Researcher: The target is a HEPN domain-containing protein from Pseudomonadota: MVSVHDLLTKARRASSSAALLLDDGDINGACNRAYYAMFDAARAALLASGAPVDPNVVRTHNGVIAAFGLHLVKTGRVQPEWGRALNRAQEIRQVADYTGDGVDMELAAWVVEQSRMFIQAIRAGFQIDAPEPADKSPRRPRP

The starting minibinder is: MTPFEEFAALYAAYVAVAESGKASEEEEDAVYNILSDFFEENFEEIWLEIVNEEDPEEKELMEETLNGVRRVRVKHLQKAL

Modelled complex:
Amino acid sequence: MVSVHDLLTKARRASSSAALLLDDGDINGACNRAYYAMFDAARAALLASGAPVDPNVVRTHNGVIAAFGLHLVKTGRVQPEWGRALNRAQEIRQVADYTGDGVDMELAAWVVEQSRMFIQAIRAGFQIDAPEPADKSPRRPRP
Amino acid sequence: MTPFEEFAALYAAYVAVAESGKASEEEEDAVYNILSDFFEENFEEIWLEIVNEEDPEEKELMEETLNGVRRVRVKHLQKAL
Repeated sequence: MVSVHDLLTKARRASSSAALLLDDGDINGACNRAYYAMFDAARAALLASGAPVDPNVVRTHNGVIAAFGLHLVKTGRVQPEWGRALNRAQEIRQVADYTGDGVDMELAAWVVEQSRMFIQAIRAGFQIDAPEPADKSPRRPRP
Repeated sequence: MTPFEEFAALYAAYVAVAESGKASEEEEDAVYNILSDFFEENFEEIWLEIVNEEDPEEKELMEETLNGVRRVRVKHLQKAL
């Protein structure tokens, strides 16, 4: 079973990769990695929320995005703009992957920045990576 | 009408206007905005209808509609930036 922390680690890694691909001028690669960053963060949010998701629905990308909207956005756990951003990222990725030069640099830059902001919103909204209590996690590594 | 059925009808109306060769840019934008706003408000239900569709021929047609709308929306998102 993949953990919330593992999913967010993957999400942050994918978002960093998206930024590097954008800087290299790889528009389609940047859109791809930005979307997958948001996708994994959305999965982390669903898992952290304990929402009773239908496993047949979440077998697909569209199903995960729909579950995110239904269980987190429409319930008020996540602001509506993040559901829309995730939907737009999927649209942009699909066009970038399957229609060639359908996405320009400006839209790619937008979705890369959305991926970073989306991850931060999920981390904050579900208190993922909150510091451990100090008395339980020694912080002084000395050789 | 289900959310997908209304979505499909709005897309068909958009296509008819866009392919007529007779619509002004303003008329075309008006029909686009109706379609786009409906999708923005209902995409979850639309996707659940597609996911839950058991007839593979119908599911394929539904996915073709969704992908057509996505292409149109991405084109317009770029214009907005």

All structures and binding effects discussed here are computed, and none is measured.

What does the binder mutation Q78H do in the first round?

Modeller: Predicted affinity falls. Q78, in the binder's third helix, hydrogen-bonds to the backbone of target G102 and D104 and lies against V103, D104 and L107. Histidine keeps only the L107 contact, probably because its ring cannot reach that loop as the flexible amide does. The starting design remains the reference, the best design so far, on which each mutation is made.

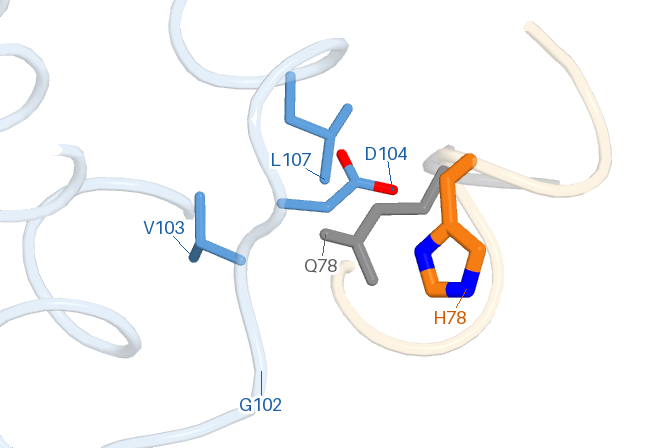
Q78H, with the old side chain in gray, the new one in orange, and target G102, V103, D104 and L107 in blue. Throughout, dashed lines are the polar contacts of just the one model drawn; the text counts only contacts that most of the models share.

Researcher: What about F43L, in the second helix?

Modeller: The calculation disfavors it. Phenylalanine meets target I65, G83 and N87, whereas leucine reaches only N87. Binder R70 gains polar links to target N87 and E91, but these apparently cannot make up for the lost ring.

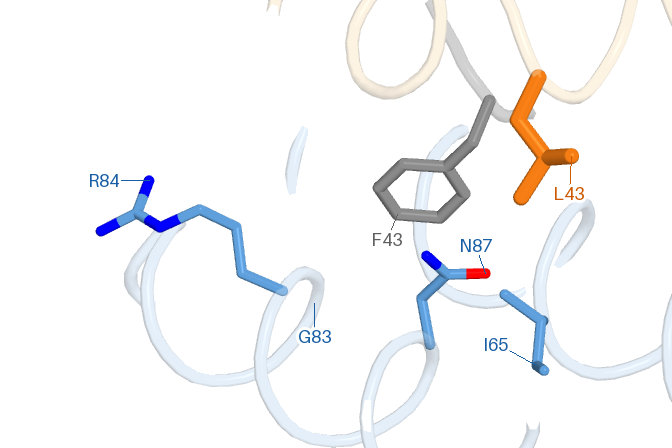
F43L beside target I65, G83, R84 and N87.

Researcher: How does R70G fare, in the third helix?

Modeller: It is predicted to be strongly deleterious. Arginine hydrogen-bonds to target N62 and rests against E91 and Q94. With glycine, the binder cannot be placed reliably on the target. Removing the side chain presumably forfeits those contacts and may also loosen the helix.

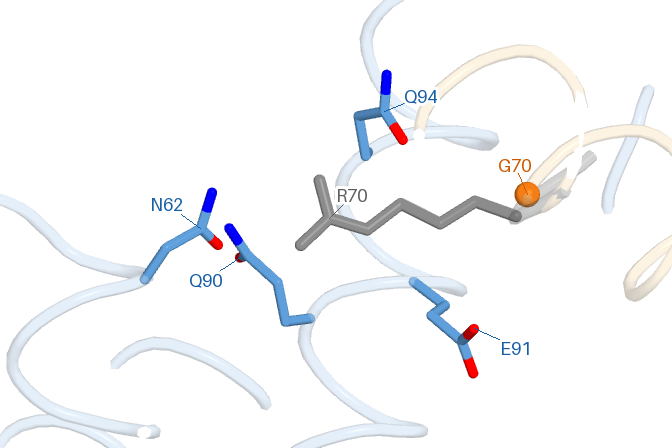
R70G laid onto the earlier design's pose, with target N62, Q90, E91 and Q94.

Researcher: And R70L?

Modeller: Predicted affinity falls sharply, again with no dependable bound arrangement. Leucine suits helices, so flexibility alone cannot explain both results. This polar patch of the target seems to need arginine's reach and its charged, hydrogen-bonding tip.

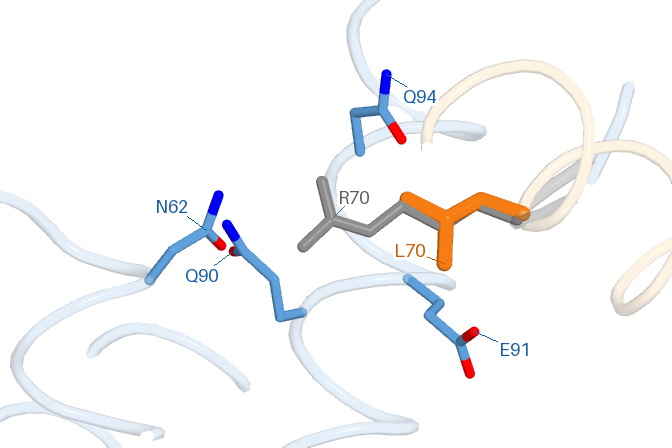
R70L superimposed on the earlier design's pose, with target N62, Q90, E91 and Q94.

Researcher: What happens with V51E, in the second helix?

Modeller: Predicted affinity rises. Valine sits against target V57, while glutamate only grazes T60. Binder R70 gains a hydrogen bond to target Q90, and binder N67 loses one to Q94. These exchanges do not clearly explain the gain, though a polar residue may suit this edge of the interface. V51E joins the reference.

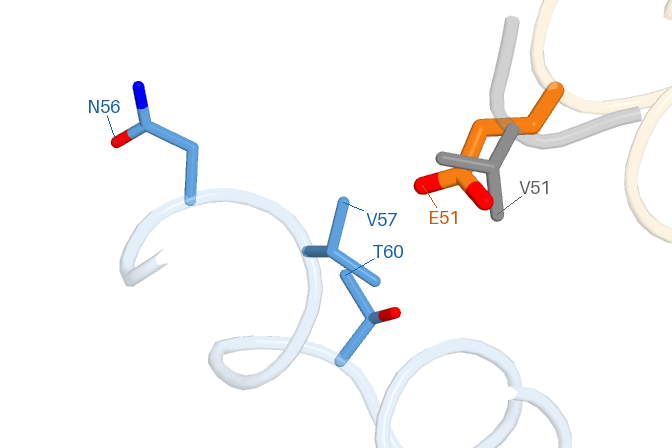
V51E near target N56, V57 and T60.

Researcher: What about L81A, at the binder's C-terminus?

Modeller: It is disfavored by the calculation. Leucine nestles against target E106, L107 and W110, but alanine just brushes E106. A methyl group is probably too small to cover the nonpolar surface of L107 and W110.

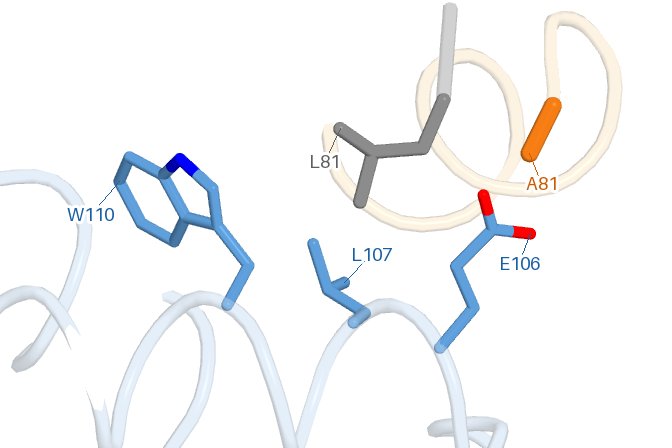
L81A with target E106, L107 and W110.

Researcher: How does L77D do, in the third helix?

Modeller: Predicted affinity drops steeply. Leucine leans on target R88, and aspartate instead forms a salt bridge with it and touches L107. The ion pair may not repay the cost of stripping water from a carboxylate, and aspartate is also a poor helix former.

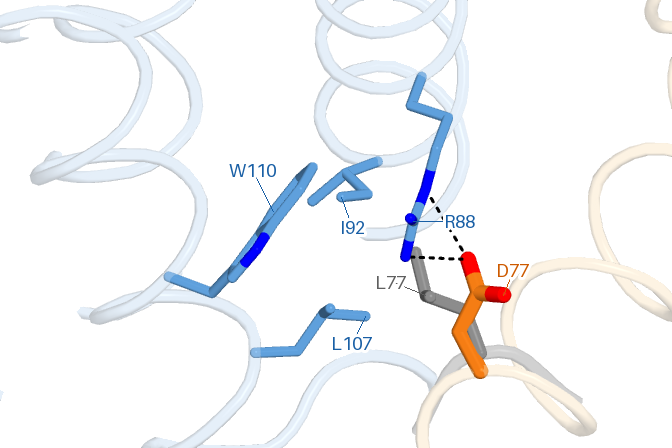
L77D among target R88, I92, L107 and W110.

Researcher: And V74W, a turn earlier?

Modeller: The calculation strongly disfavors it. Valine fits against target E91, I92 and V95. Tryptophan leaves E91 and extends to G102, V103 and L107, while binder F43 and W47 shift and both lose target N87. The bulky ring seems to disturb how the neighboring helix sits.

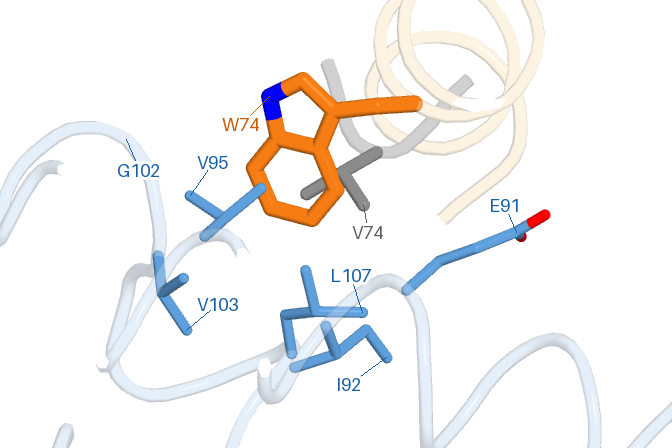
V74W with target E91, I92, V95, G102, V103 and L107.

Researcher: What does F43V give?

Modeller: Lower predicted affinity. In the current reference, phenylalanine's only firm contact is target N87, which valine scarcely reaches. Together with F43L, this suggests that smaller aliphatic side chains fill the space poorly.

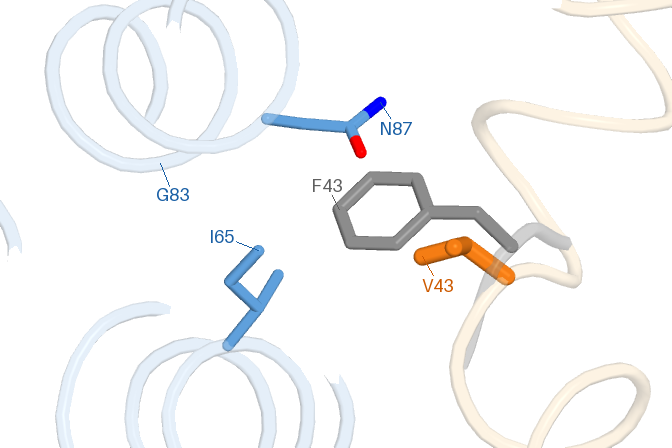
F43V beside target I65, G83 and N87.

Researcher: What is the effect of R73I, in the third helix?

Modeller: It is predicted to be severely deleterious. Arginine lies along target E91 and forms a salt bridge with it, despite the positive charge of target R88 nearby. With isoleucine the binder's placement becomes uncertain, so the new contacts are unknown, but losing that bridge is a plausible cause.

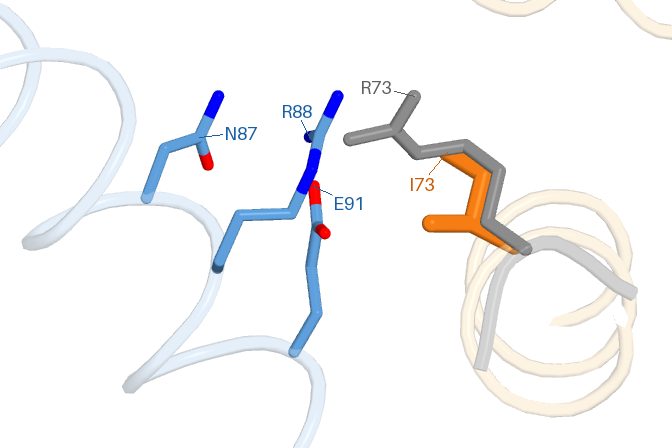
R73I near target N87, R88 and E91.

Researcher: And F43W?

Modeller: Predicted affinity holds about level. Tryptophan keeps target N87 and adds N62, I65 and A66. However, binder W47 trades target I65 and N87 for V57 and G63, and binder R70 loses its bond to Q90. The gains and losses may cancel, and the reference keeps phenylalanine.

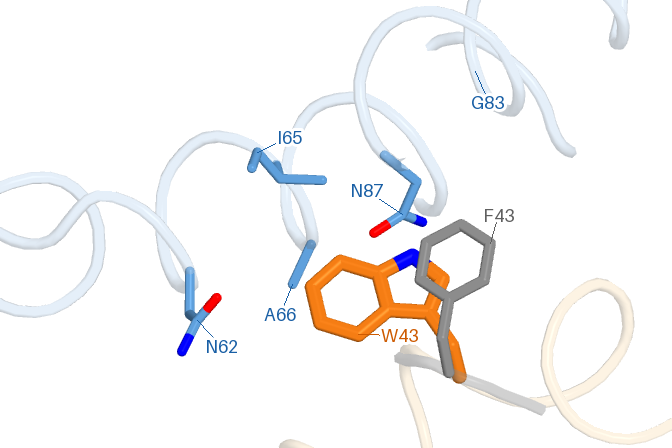
F43W with target N62, I65, A66, G83 and N87.

Researcher: How does the round with F39M, in the second helix, turn out?

Modeller: The calculation strongly favors it. Both side chains only skim target N87 and E91, so direct contacts do not explain the result. Elsewhere, binder E41 gains a backbone hydrogen bond with target K74, binder F43 moves from target N87 to N62 and A66, and binder W47 loses I65 and N87. Flexible methionine may let the helix settle differently. The reference now carries F39M and V51E.

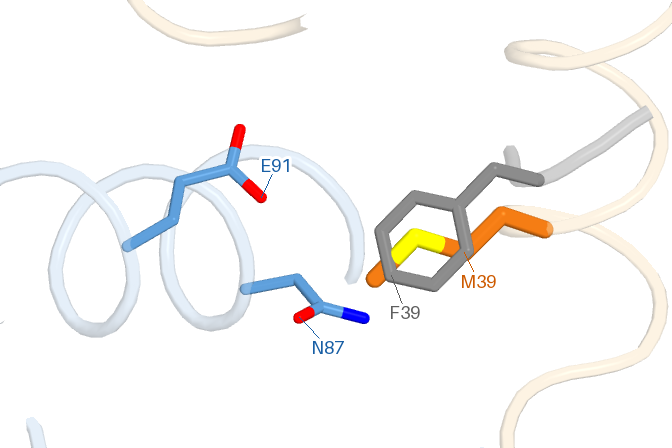
F39M beside target N87 and E91.

Researcher: What about W47Y, further along that helix?

Modeller: It is predicted to be beneficial. Tryptophan contacts target V57, N62, G63 and A66, whereas tyrosine lies against N62, I65 and N87 and hydrogen-bonds to N87. Binder F43 returns to target N87, binder L48 meets A66, and binder E51 hydrogen-bonds to T60. A slimmer ring with a hydroxyl probably suits this partly polar surface. W47Y is carried forward.

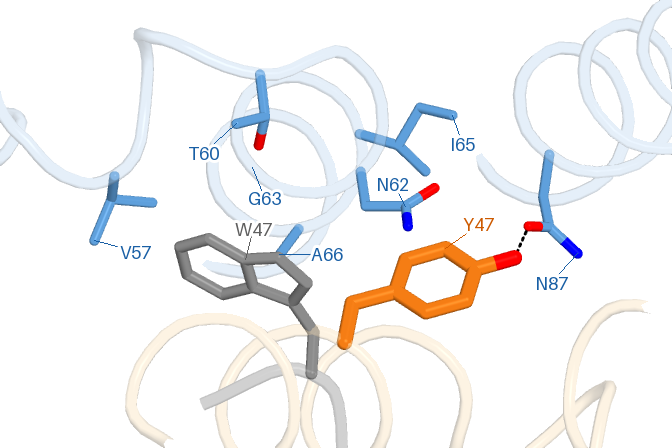
W47Y among target V57, T60, N62, G63, I65, A66 and N87.

Researcher: What does R71T do, in the third helix?

Modeller: It is predicted to be neutral. Arginine makes only glancing contact with target V95 and T99, and threonine with V95 alone, which suggests a peripheral position. Binder N67 regains its hydrogen bond to target Q94 without evident benefit. R71 stays.

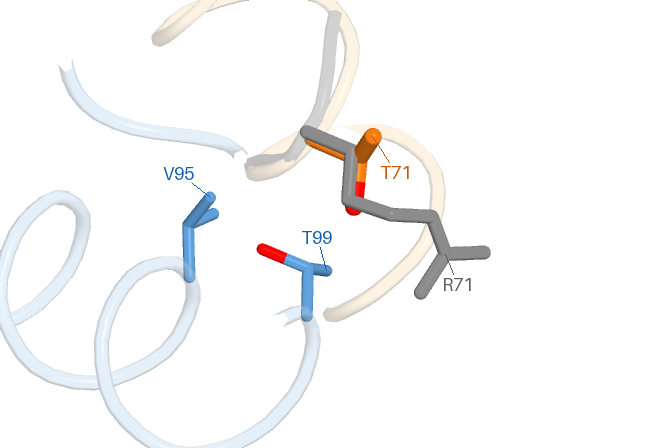
R71T near target V95 and T99.

Researcher: And E51S?

Modeller: Predicted affinity is essentially unchanged. Serine gives up glutamate's hydrogen bond to target T60 and lightly brushes V57. Neither that bond nor the negative charge appears essential, so the earlier gain may reflect polarity or simply the removal of valine. The reference retains E51.

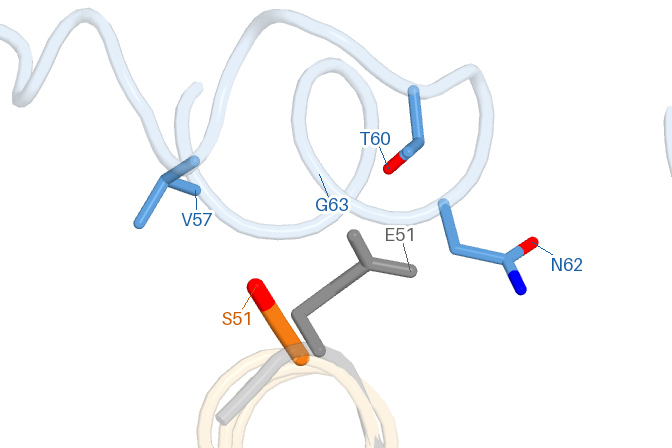
E51S with target V57, T60, N62 and G63.

Researcher: How does E40Q fare, in the second helix?

Modeller: The calculation shows no real preference. Glutamate forms salt bridges with target R84 and R88, and glutamine loses them but still rests against R84. Perhaps competition from water leaves those bridges worth little. E40 is kept.

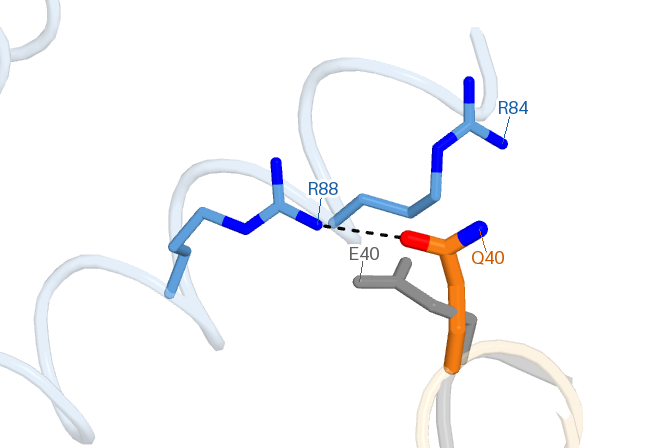
E40Q beside target R84 and R88.

Researcher: Which design is best overall?

Modeller: The one combining F39M, W47Y and V51E, whose predicted affinity is far above that of the starting design and whose interface is modelled with confidence: MTPFEEFAALYAAYVAVAESGKASEEEEDAVYNILSDFMEENFEEIYLEIENEEDPEEKELMEETLNGVRRVRVKHLQKAL

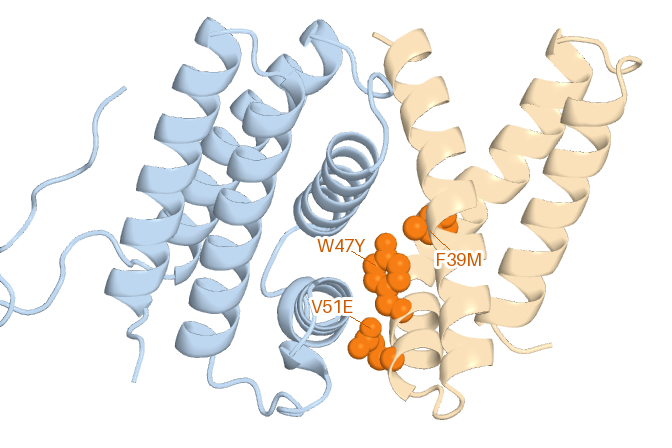
The whole final complex, with the target in pale blue, the binder in pale orange, and the side chains changed by F39M, W47Y and V51E as orange spheres.

Researcher: So what does this target want from a binder?

Modeller: Along the binder's third helix and tail, the predictions favor arginine at 70 for target N62, E91 and Q94, and arginine at 73 for E91. They prefer compact valine at 74 against target I92 and V95, leucine at 77 beside R88, glutamine at 78 for the backbone of G102 and D104, and leucine at 81 over L107 and W110.

On the second helix, they favor an aromatic ring at 43 and tyrosine at 47, both by target I65 and N87, along with methionine at 39 and a polar residue at 51. The charges at binder positions 40, 51 and 71 each appear dispensable.

The predictions argue against replacing R70 or R73 with nonpolar residues, shrinking 43 or 81, and placing tryptophan at 74, aspartate at 77 or histidine at 78. As V74W and L77D show, wider contact or a new salt bridge can come with much lower predicted affinity.